Biochemist: How does a nanobody hold a surface that mixes greasy valines and leucines with charged side chains and strand backbone? Covering the first sheds water favorably, but burying the others without partners has a cost. Our target is a CheW-like domain-containing protein from Nitrospirota.

Target sequence: MVEETVHLVTFLVGAEEYGLDINAITEVVRPLKITPLPKMPAFIEGVINLRGVIIPVVDLRNRFELHTVKNDPRVMRMVITRGAVPAEGTSPGLLGLVVDRVNEVIHVPKQAIDPAPEAATGRQAGFITGMGKVGDRLIILLGIGRILSRQERTALAEAGNA

Starting nanobody: EVQLVESGGGLVQAGGSLRLSCAASGRTSNVFAMGWFRQAPGKERTFVARIFFEADLSYYADSVKGRFTISRDNAKNTVYLQMNSLKPEDTAIYYCAAQGLRKSGKDYEYWGQGTQVTVSS

Co-folded model of the target and the binder:
Amino acid sequence: MVEETVHLVTFLVGAEEYGLDINAITEVVRPLKITPLPKMPAFIEGVINLRGVIIPVVDLRNRFELHTVKNDPRVMRMVITRGAVPAEGTSPGLLGLVVDRVNEVIHVPKQAIDPAPEAATGRQAGFITGMGKVGDRLIILLGIGRILSRQERTALAEAGNA
Amino acid sequence: EVQLVESGGGLVQAGGSLRLSCAASGRTSNVFAMGWFRQAPGKERTFVARIFFEADLSYYADSVKGRFTISRDNAKNTVYLQMNSLKPEDTAIYYCAAQGLRKSGKDYEYWGQGTQVTVSS
Repeated sequence: MVEETVHLVTFLVGAEEYGLDINAITEVVRPLKITPLPKMPAFIEGVINLRGVIIPVVDLRNRFELHTVKNDPRVMRMVITRGAVPAEGTSPGLLGLVVDRVNEVIHVPKQAIDPAPEAATGRQAGFITGMGKVGDRLIILLGIGRILSRQERTALAEAGNA
Repeated sequence: EVQLVESGGGLVQAGGSLRLSCAASGRTSNVFAMGWFRQAPGKERTFVARIFFEADLSYYADSVKGRFTISRDNAKNTVYLQMNSLKPEDTAIYYCAAQGLRKSGKDYEYWGQGTQVTVSS
């Protein structure tokens, strides 16, 4: 019987390592110029133009309020994701995440993942879906559908429709 | 408008090595990831390996990890699959695929015609 695993791309935000399901990731690119736009919700740093596609960007360092992050543009990346925002109208449903460094792809057995306590309540750390211990490393699992709250997804959709 | 052409397939004895190439042409600036898939006779096409260009991040199916290596020549728009310690179960048509922004993250937008790899015992 095949053991169930999740396949995560891991990355650093500040001093901590996070993981996101590889199937939620469309591309990983070097940082592009972020253009701030009026009327965007405050949690959006701005938009990027990736081959003619306008993609809103969240800076996870700012979102997680991590002030100890060193800025090394040589290793910083933008992780382009699908599933955090709905695809509506002309919007492809993409969201860019600024991270400090992309590490690797790992395979983690589901039984090695502890559910986040707040996942049952959904209130204080809703973007975390679990915690995985891989050797000496603690990997904080993000849920693609939980990176933005329902209110934030609505606010972003309303700004895009303008 | 990306064209992919595989080469390097052939017949090889078990334990041997083979290197596949995938040359990309056309609007390759729209491609940030490429991968290899394979289809054994009577089976569905399955994932083999993927490389994200900007992150130099590679990902492999469990069945080939440690034996296969995906790599890229940035100057030539060419992706390679080095296959070592080949087994008869690696026998398949190997397809190169490229990912753009117009498809979901699970779907590849461009596909090559495939190259046959046959591993004899």

Structural biologist: Every structure and outcome here comes from computation, with no assay behind it. Numbering runs sequentially along each chain, without an antibody scheme. Each trial is compared with the working design, the best so far.

Biochemist: Take L101F, in CDR3. Which binds more tightly, the variant or the working design?

Structural biologist: The working design, in the prediction. Its Leu101 rests against the target's Glu27, Leu50, Arg51 and Val53, and its backbone hydrogen-bonds to target Arg82. With phenylalanine, the complex has no reliable placement. A rigid ring may fit poorly where a branched chain sits well.

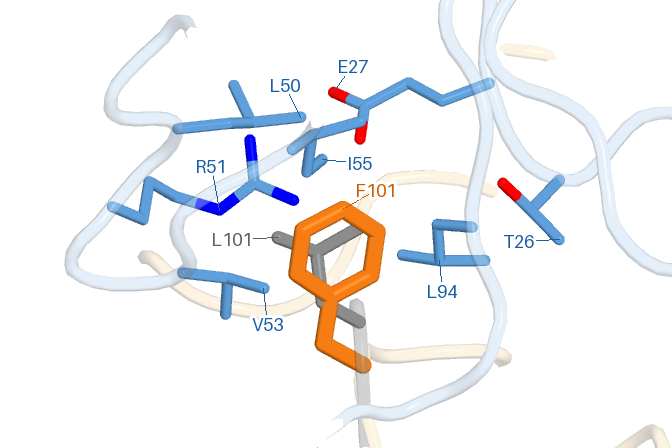
L101F near target Leu50, Arg51 and Val53, with the old side chain gray, the new one orange and target residues blue. Only one of the repeated predictions is pictured each time, with dashes for its possible hydrogen bonds; the text follows the consensus of the predictions, so the two can differ.

Biochemist: Is G105T, also in CDR3, beneficial, detrimental or neutral?

Structural biologist: Detrimental, as computed. The binder's Gly105 only grazes target Arg82, and the threonine variant finds no dependable pose. Glycine permits backbone angles that threonine resists, so loop shape may be the issue.

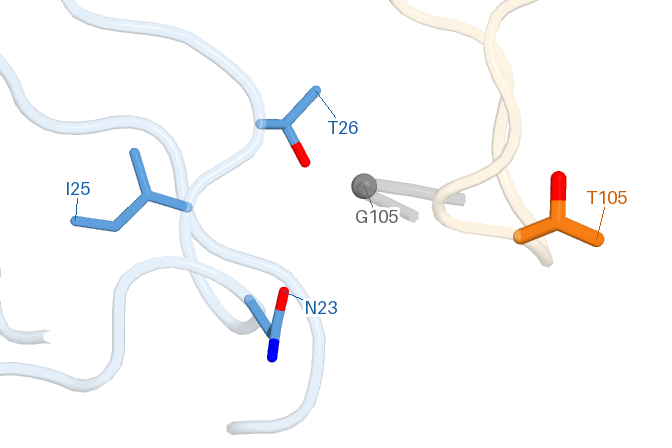
G105T overlaid on the earlier pose, near target Asn23, Ile25 and Thr26.

Biochemist: Could E54D in CDR2, with S104W and G105F in CDR3, cost the binder some grip?

Structural biologist: Yes, the predicted grip loosens. The binder's Glu54 lies against target Val29 and forms a salt bridge with target Arg30, while its Ser104 and Gly105 skim target Arg82. The variant cannot be placed with confidence. Aspartate shortens the acid's reach and two rings add bulk, but their effects are inseparable here.

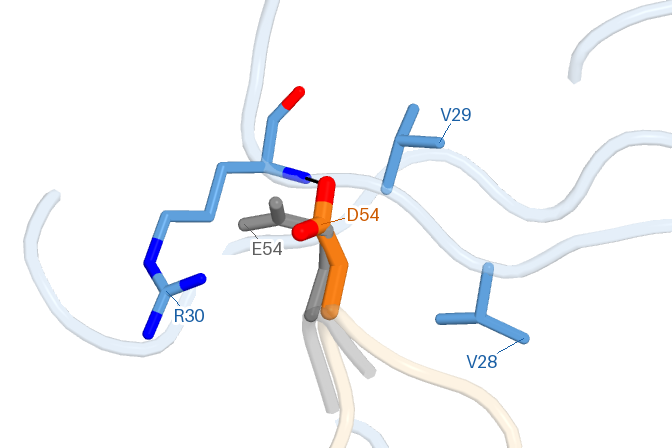
E54D beside target Val28, Val29 and Arg30.

Biochemist: Does G105Y alone make a weaker binder?

Structural biologist: Yes, it is predicted to be weaker. Glycine's light touch on target Arg82 gives way to an uncertain pose. Since threonine and tyrosine both fare worse, I infer that this spot needs glycine's flexibility or tiny size.

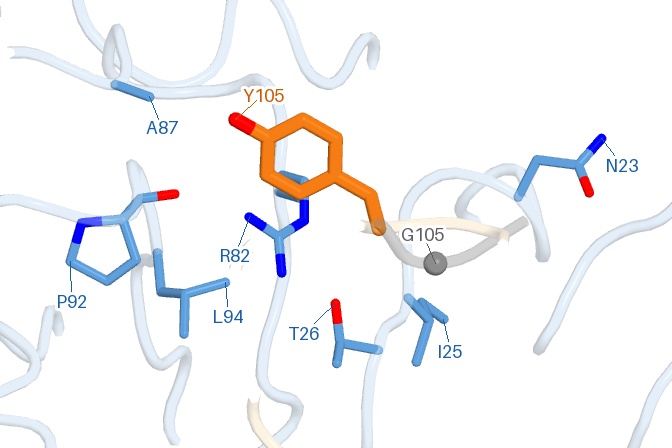
G105Y overlaid on the earlier pose, near target Ile25, Thr26, Arg82 and Leu94.

Biochemist: Can you tell whether E54L damages the interface?

Structural biologist: Predicted binding likely suffers, and no convincing complex emerges. Leucine could in principle cover target Val29, but it cannot replace the salt bridge to target Arg30. That lost pairing may matter in this design, though the aspartate variant, with its other edits, also fares worse.

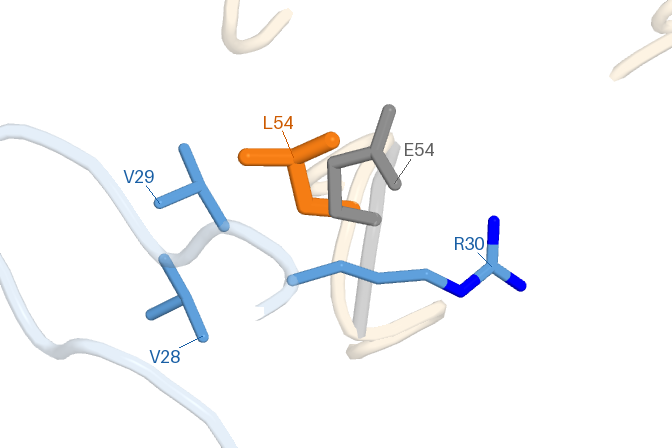
E54L overlaid on the earlier pose, beside target Val28, Val29 and Arg30.

Biochemist: Compare F32N, in CDR1, with the working design. Which holds the target more tightly?

Structural biologist: The F32N variant is predicted to, and it becomes the working design. The binder's Phe32 presses on target Glu27, Val29, Leu50 and Arg51, whereas Asn32 just brushes Glu27, Val28, Val29 and Arg51. Reduced contact does not itself explain a gain. Perhaps a small polar amide suits those charged neighbors better than a ring does.

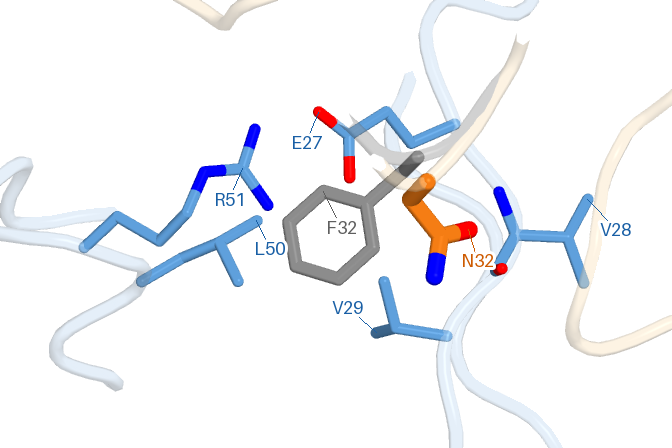
F32N among target Glu27, Val28, Val29, Leu50 and Arg51.

Biochemist: How would you label S58P, in CDR2?

Structural biologist: Detrimental, by prediction. Serine and proline both make only glancing contact with target Val105. Elsewhere, the binder's Phe52 gains contact with target Thr26 and its Gly105 backbone bonds to target Arg82, while its Leu101 slips off target Arg51. Proline restricts the backbone and may shift the loops, but these mixed changes leave the loss unexplained.

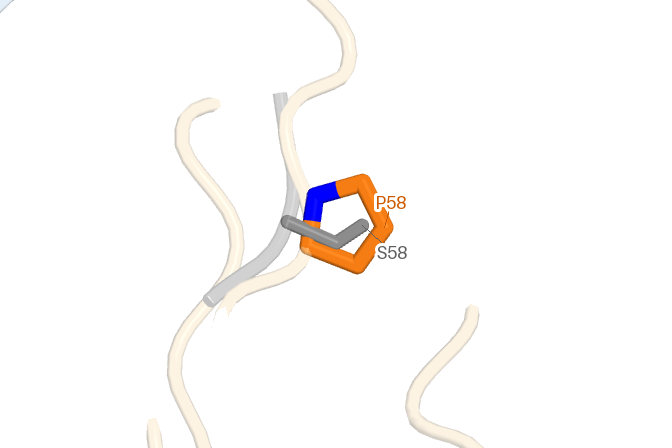
S58P, with no target residue close enough to be drawn.

Biochemist: Could Y59F in CDR2, plus G100L and G105L in CDR3, loosen the hold?

Structural biologist: Yes, the modelled hold loosens sharply, leaving no trustworthy pose. The binder's Tyr59 hydrogen-bonds to target His7 and lies against His7, Ile22 and Val105; phenylalanine lacks its hydroxyl. Binder Gly100 has no lasting contact, and Gly105 brushes target Ile25, Thr26 and Arg82. The missing hydroxyl or either lost glycine could be responsible.

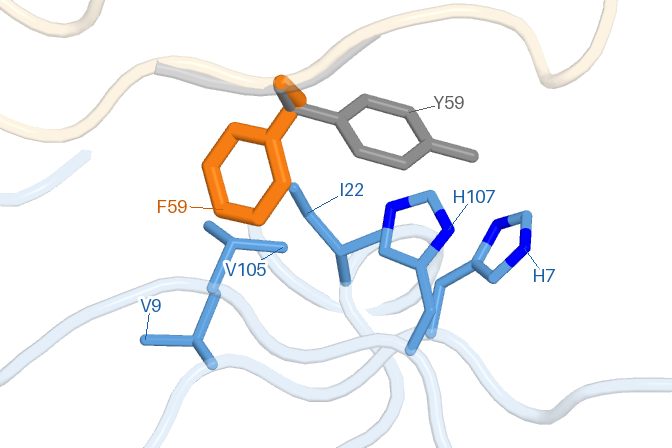
Y59F overlaid on the earlier pose, near target His7, Ile22 and Val105.

Biochemist: Does L57D, in CDR2, weaken binding?

Structural biologist: Yes, greatly, in the prediction. The binder's Leu57 nestles against target Val9, Val102, Glu104 and Val105, and the aspartate variant has no settled placement. Putting a carboxylate among valines and beside another acid probably costs both water removal and charge repulsion.

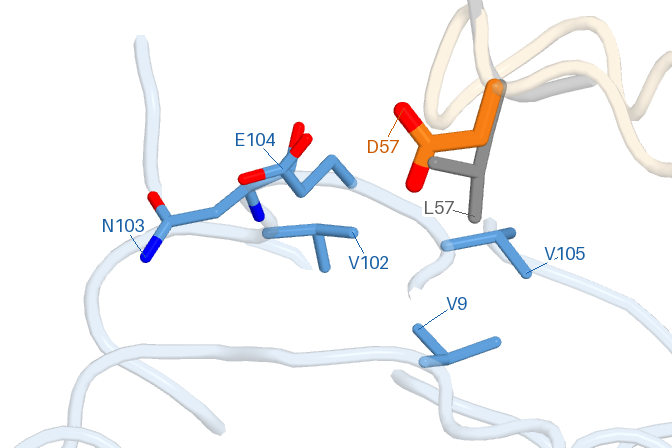
L57D overlaid on the earlier pose, near target Val9, Val102, Glu104 and Val105.

Biochemist: Would N30W and N32I in CDR1, with S58A in CDR2, harm the interface?

Structural biologist: Yes, computed binding likely suffers badly, and the pose becomes unreliable. The binder's Asn30 leans on target Arg51 and bonds to it through the backbone. Its Asn32 lightly meets target Glu27 through Val29 and Arg51, and its Ser58 skims target Val105. Two hydrophobic replacements near charged groups may be unwelcome, but no edit is isolated.

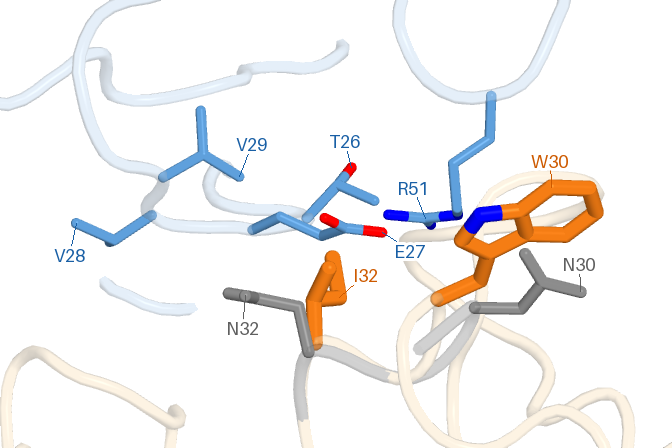
N32I and N30W overlaid on the earlier pose, near target Glu27, Val29 and Arg51.

Biochemist: Now S58P with G100D and S104G in CDR3. Does the variant or the working design bind more tightly?

Structural biologist: The variant, by a large predicted margin, so all three edits join F32N in the working design. Binder Ser104 rests on target Arg82, whereas Gly104 makes a backbone hydrogen bond to target Thr26. Binder Pro58 still just grazes target Val105, and position 100 has no persistent contact as either glycine or aspartate.

CDR1 also resettles. The backbones of Ser29 and Val31 bond to target Arg51, replacing Asn30's contacts, and Asn32 bonds to the backbone of target Thr26. Binder Phe52 loses contact with target Ile22. I suspect the loops seat better, but no single edit earns the credit, and S58P alone is unfavorable.

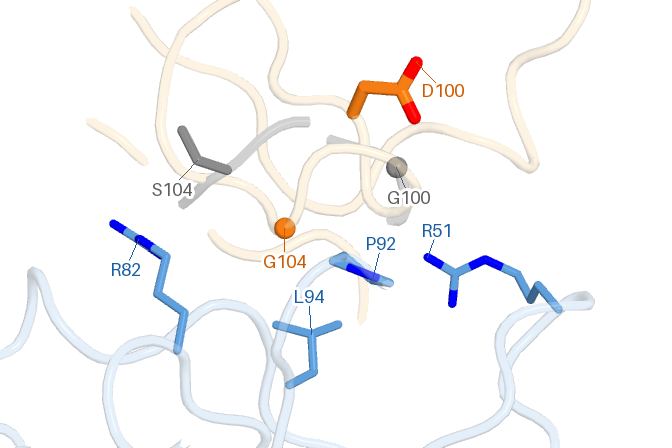
S104G and G100D, with target Arg51, Arg82, Pro92 and Leu94.

Biochemist: Beneficial, detrimental or neutral: L57F and Y59L in CDR2, with R102S in CDR3?

Structural biologist: Strongly detrimental, as modelled, with no credible pose. The binder's Leu57 now fits against target Val28, Val102, Glu104 and Val105, where a ring might crowd. Leucine at 59 cannot make tyrosine's hydrogen bond to target His7 and may cover Ile22 less well. Binder Arg102 only brushes target Val53 and Pro92. The CDR2 edits are plausible causes, but unproven.

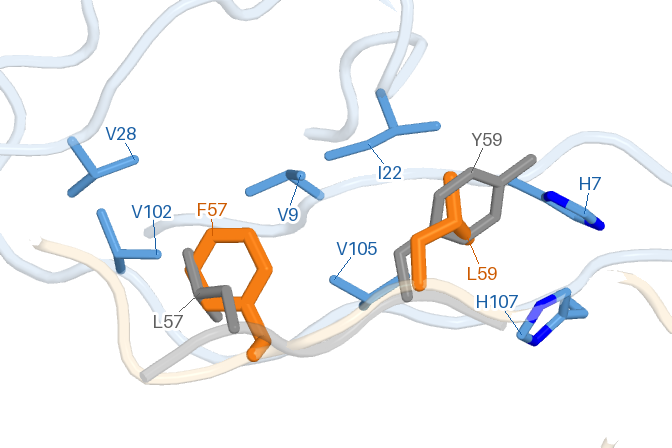
L57F and Y59L near target His7, Ile22, Val28, Val102 and Val105.

Biochemist: Could S29N and N32L in CDR1, with F52I in CDR2, cost some grip?

Structural biologist: Yes, a great deal of predicted grip, and the placement turns uncertain. Binder Ser29 bonds to target Arg51 through its backbone, which asparagine could in principle retain. Binder Asn32 touches target Thr26 and Glu27, and leucine cannot reproduce its side-chain bond to the Thr26 backbone. Binder Phe52 spreads over target Ile25, Thr26 and Glu27, and isoleucine offers no such flat face. Any of these could contribute.

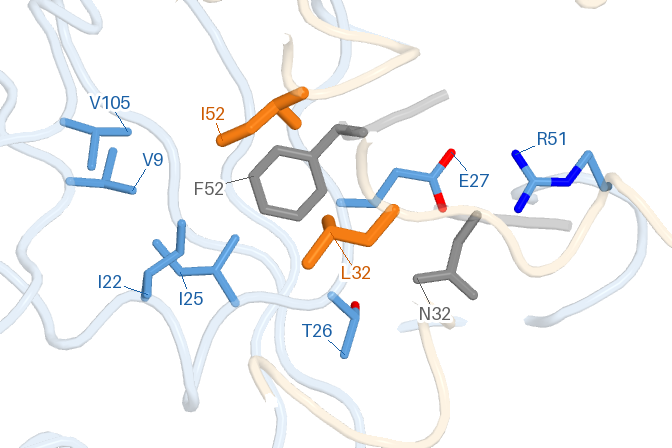
F52I and N32L near target Ile25, Thr26, Glu27 and Arg51.

Biochemist: Does Q99G, in CDR3, give a weaker binder?

Structural biologist: Yes, a much weaker one is predicted, with no well-defined pose. The binder's Gln99 has no steady contact with the target, so contacts do not explain it. It may support the loop from within, and glycine could leave that loop too floppy.

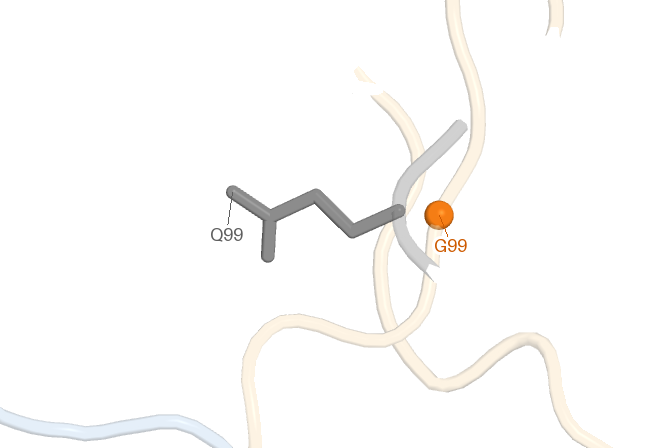
Q99G overlaid on the earlier pose, with no target residue close enough to be drawn.

Biochemist: Can you say whether A55I and Y59H in CDR2, with R102W in CDR3, damage the interface?

Structural biologist: Binding likely suffers in the model, although the edited positions keep their partners. Binder Ile55 contacts target Val28 as alanine does. His59 retains the hydrogen bond to target His7 and the contact with Ile22, adding Val105. Trp102 lies against target Gly52 and Val53, where arginine only skims Val53 and Pro92.

Elsewhere, binder Phe52 regains target Ile22 and the Tyr60 backbone bonds to target His107. But binder Val31 loses its bond to target Arg51, Asn32 its packing against target Thr26, and Leu57 its contact with target Val28. Those losses may outweigh the gains.

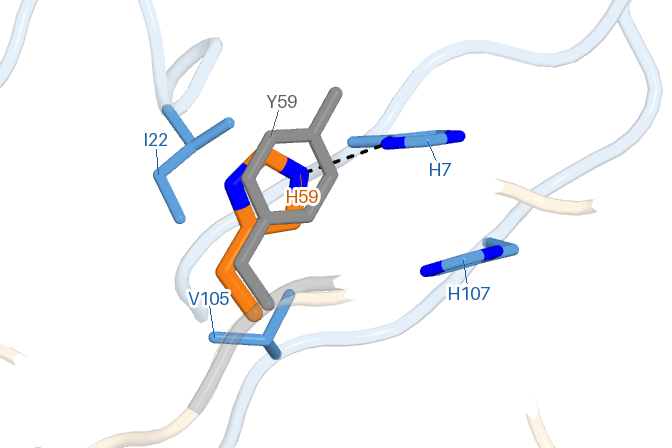
Y59H near target His7, Ile22, Val105 and His107.

Biochemist: Which design comes out best overall?

Structural biologist: The one carrying F32N, S58P, G100D and S104G. It has a confidently modelled interface and is predicted to bind far better than the start.

Its sequence: EVQLVESGGGLVQAGGSLRLSCAASGRTSNVNAMGWFRQAPGKERTFVARIFFEADLPYYADSVKGRFTISRDNAKNTVYLQMNSLKPEDTAIYYCAAQDLRKGGKDYEYWGQGTQVTVSS

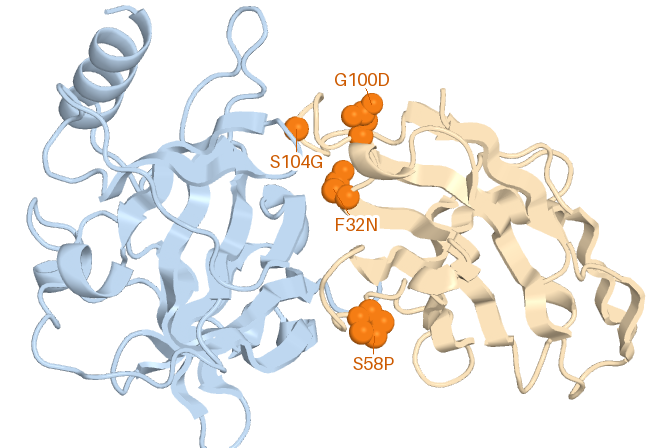
The whole final complex, target pale blue and binder pale orange, with side chains that differ from the start as orange spheres.

Biochemist: So what does this target want from a binder?

Structural biologist: The predictions favor leucine at binder position 57, against the target's valine cluster, and at 101, against target Leu50, Arg51 and Val53. The favored design lays Phe52 across target Ile25 to Glu27 and pairs Tyr59 with target His7, though neither is tested alone.

Polar contacts complete the hold. Binder Asn32 and the Gly104 backbone bond to target Thr26, the Ser29 and Val31 backbones to target Arg51, and the Gly105 backbone to target Arg82. Framework Asp62 bonds to target Thr5 and His107. Binder Glu54 is preferred to leucine in the starting design, but it ends up near the like-charged target Glu27 without its salt bridge, so its role is less certain.

The predictions argue against an acid at binder position 57, phenylalanine at 32 or 101, replacing Gly105, and cutting Gln99 back to glycine. They favor Pro58 only alongside Asp100 and Gly104. Overall, they prefer well-fitted hydrophobic contacts and loops able to make hydrogen bonds over added bulk.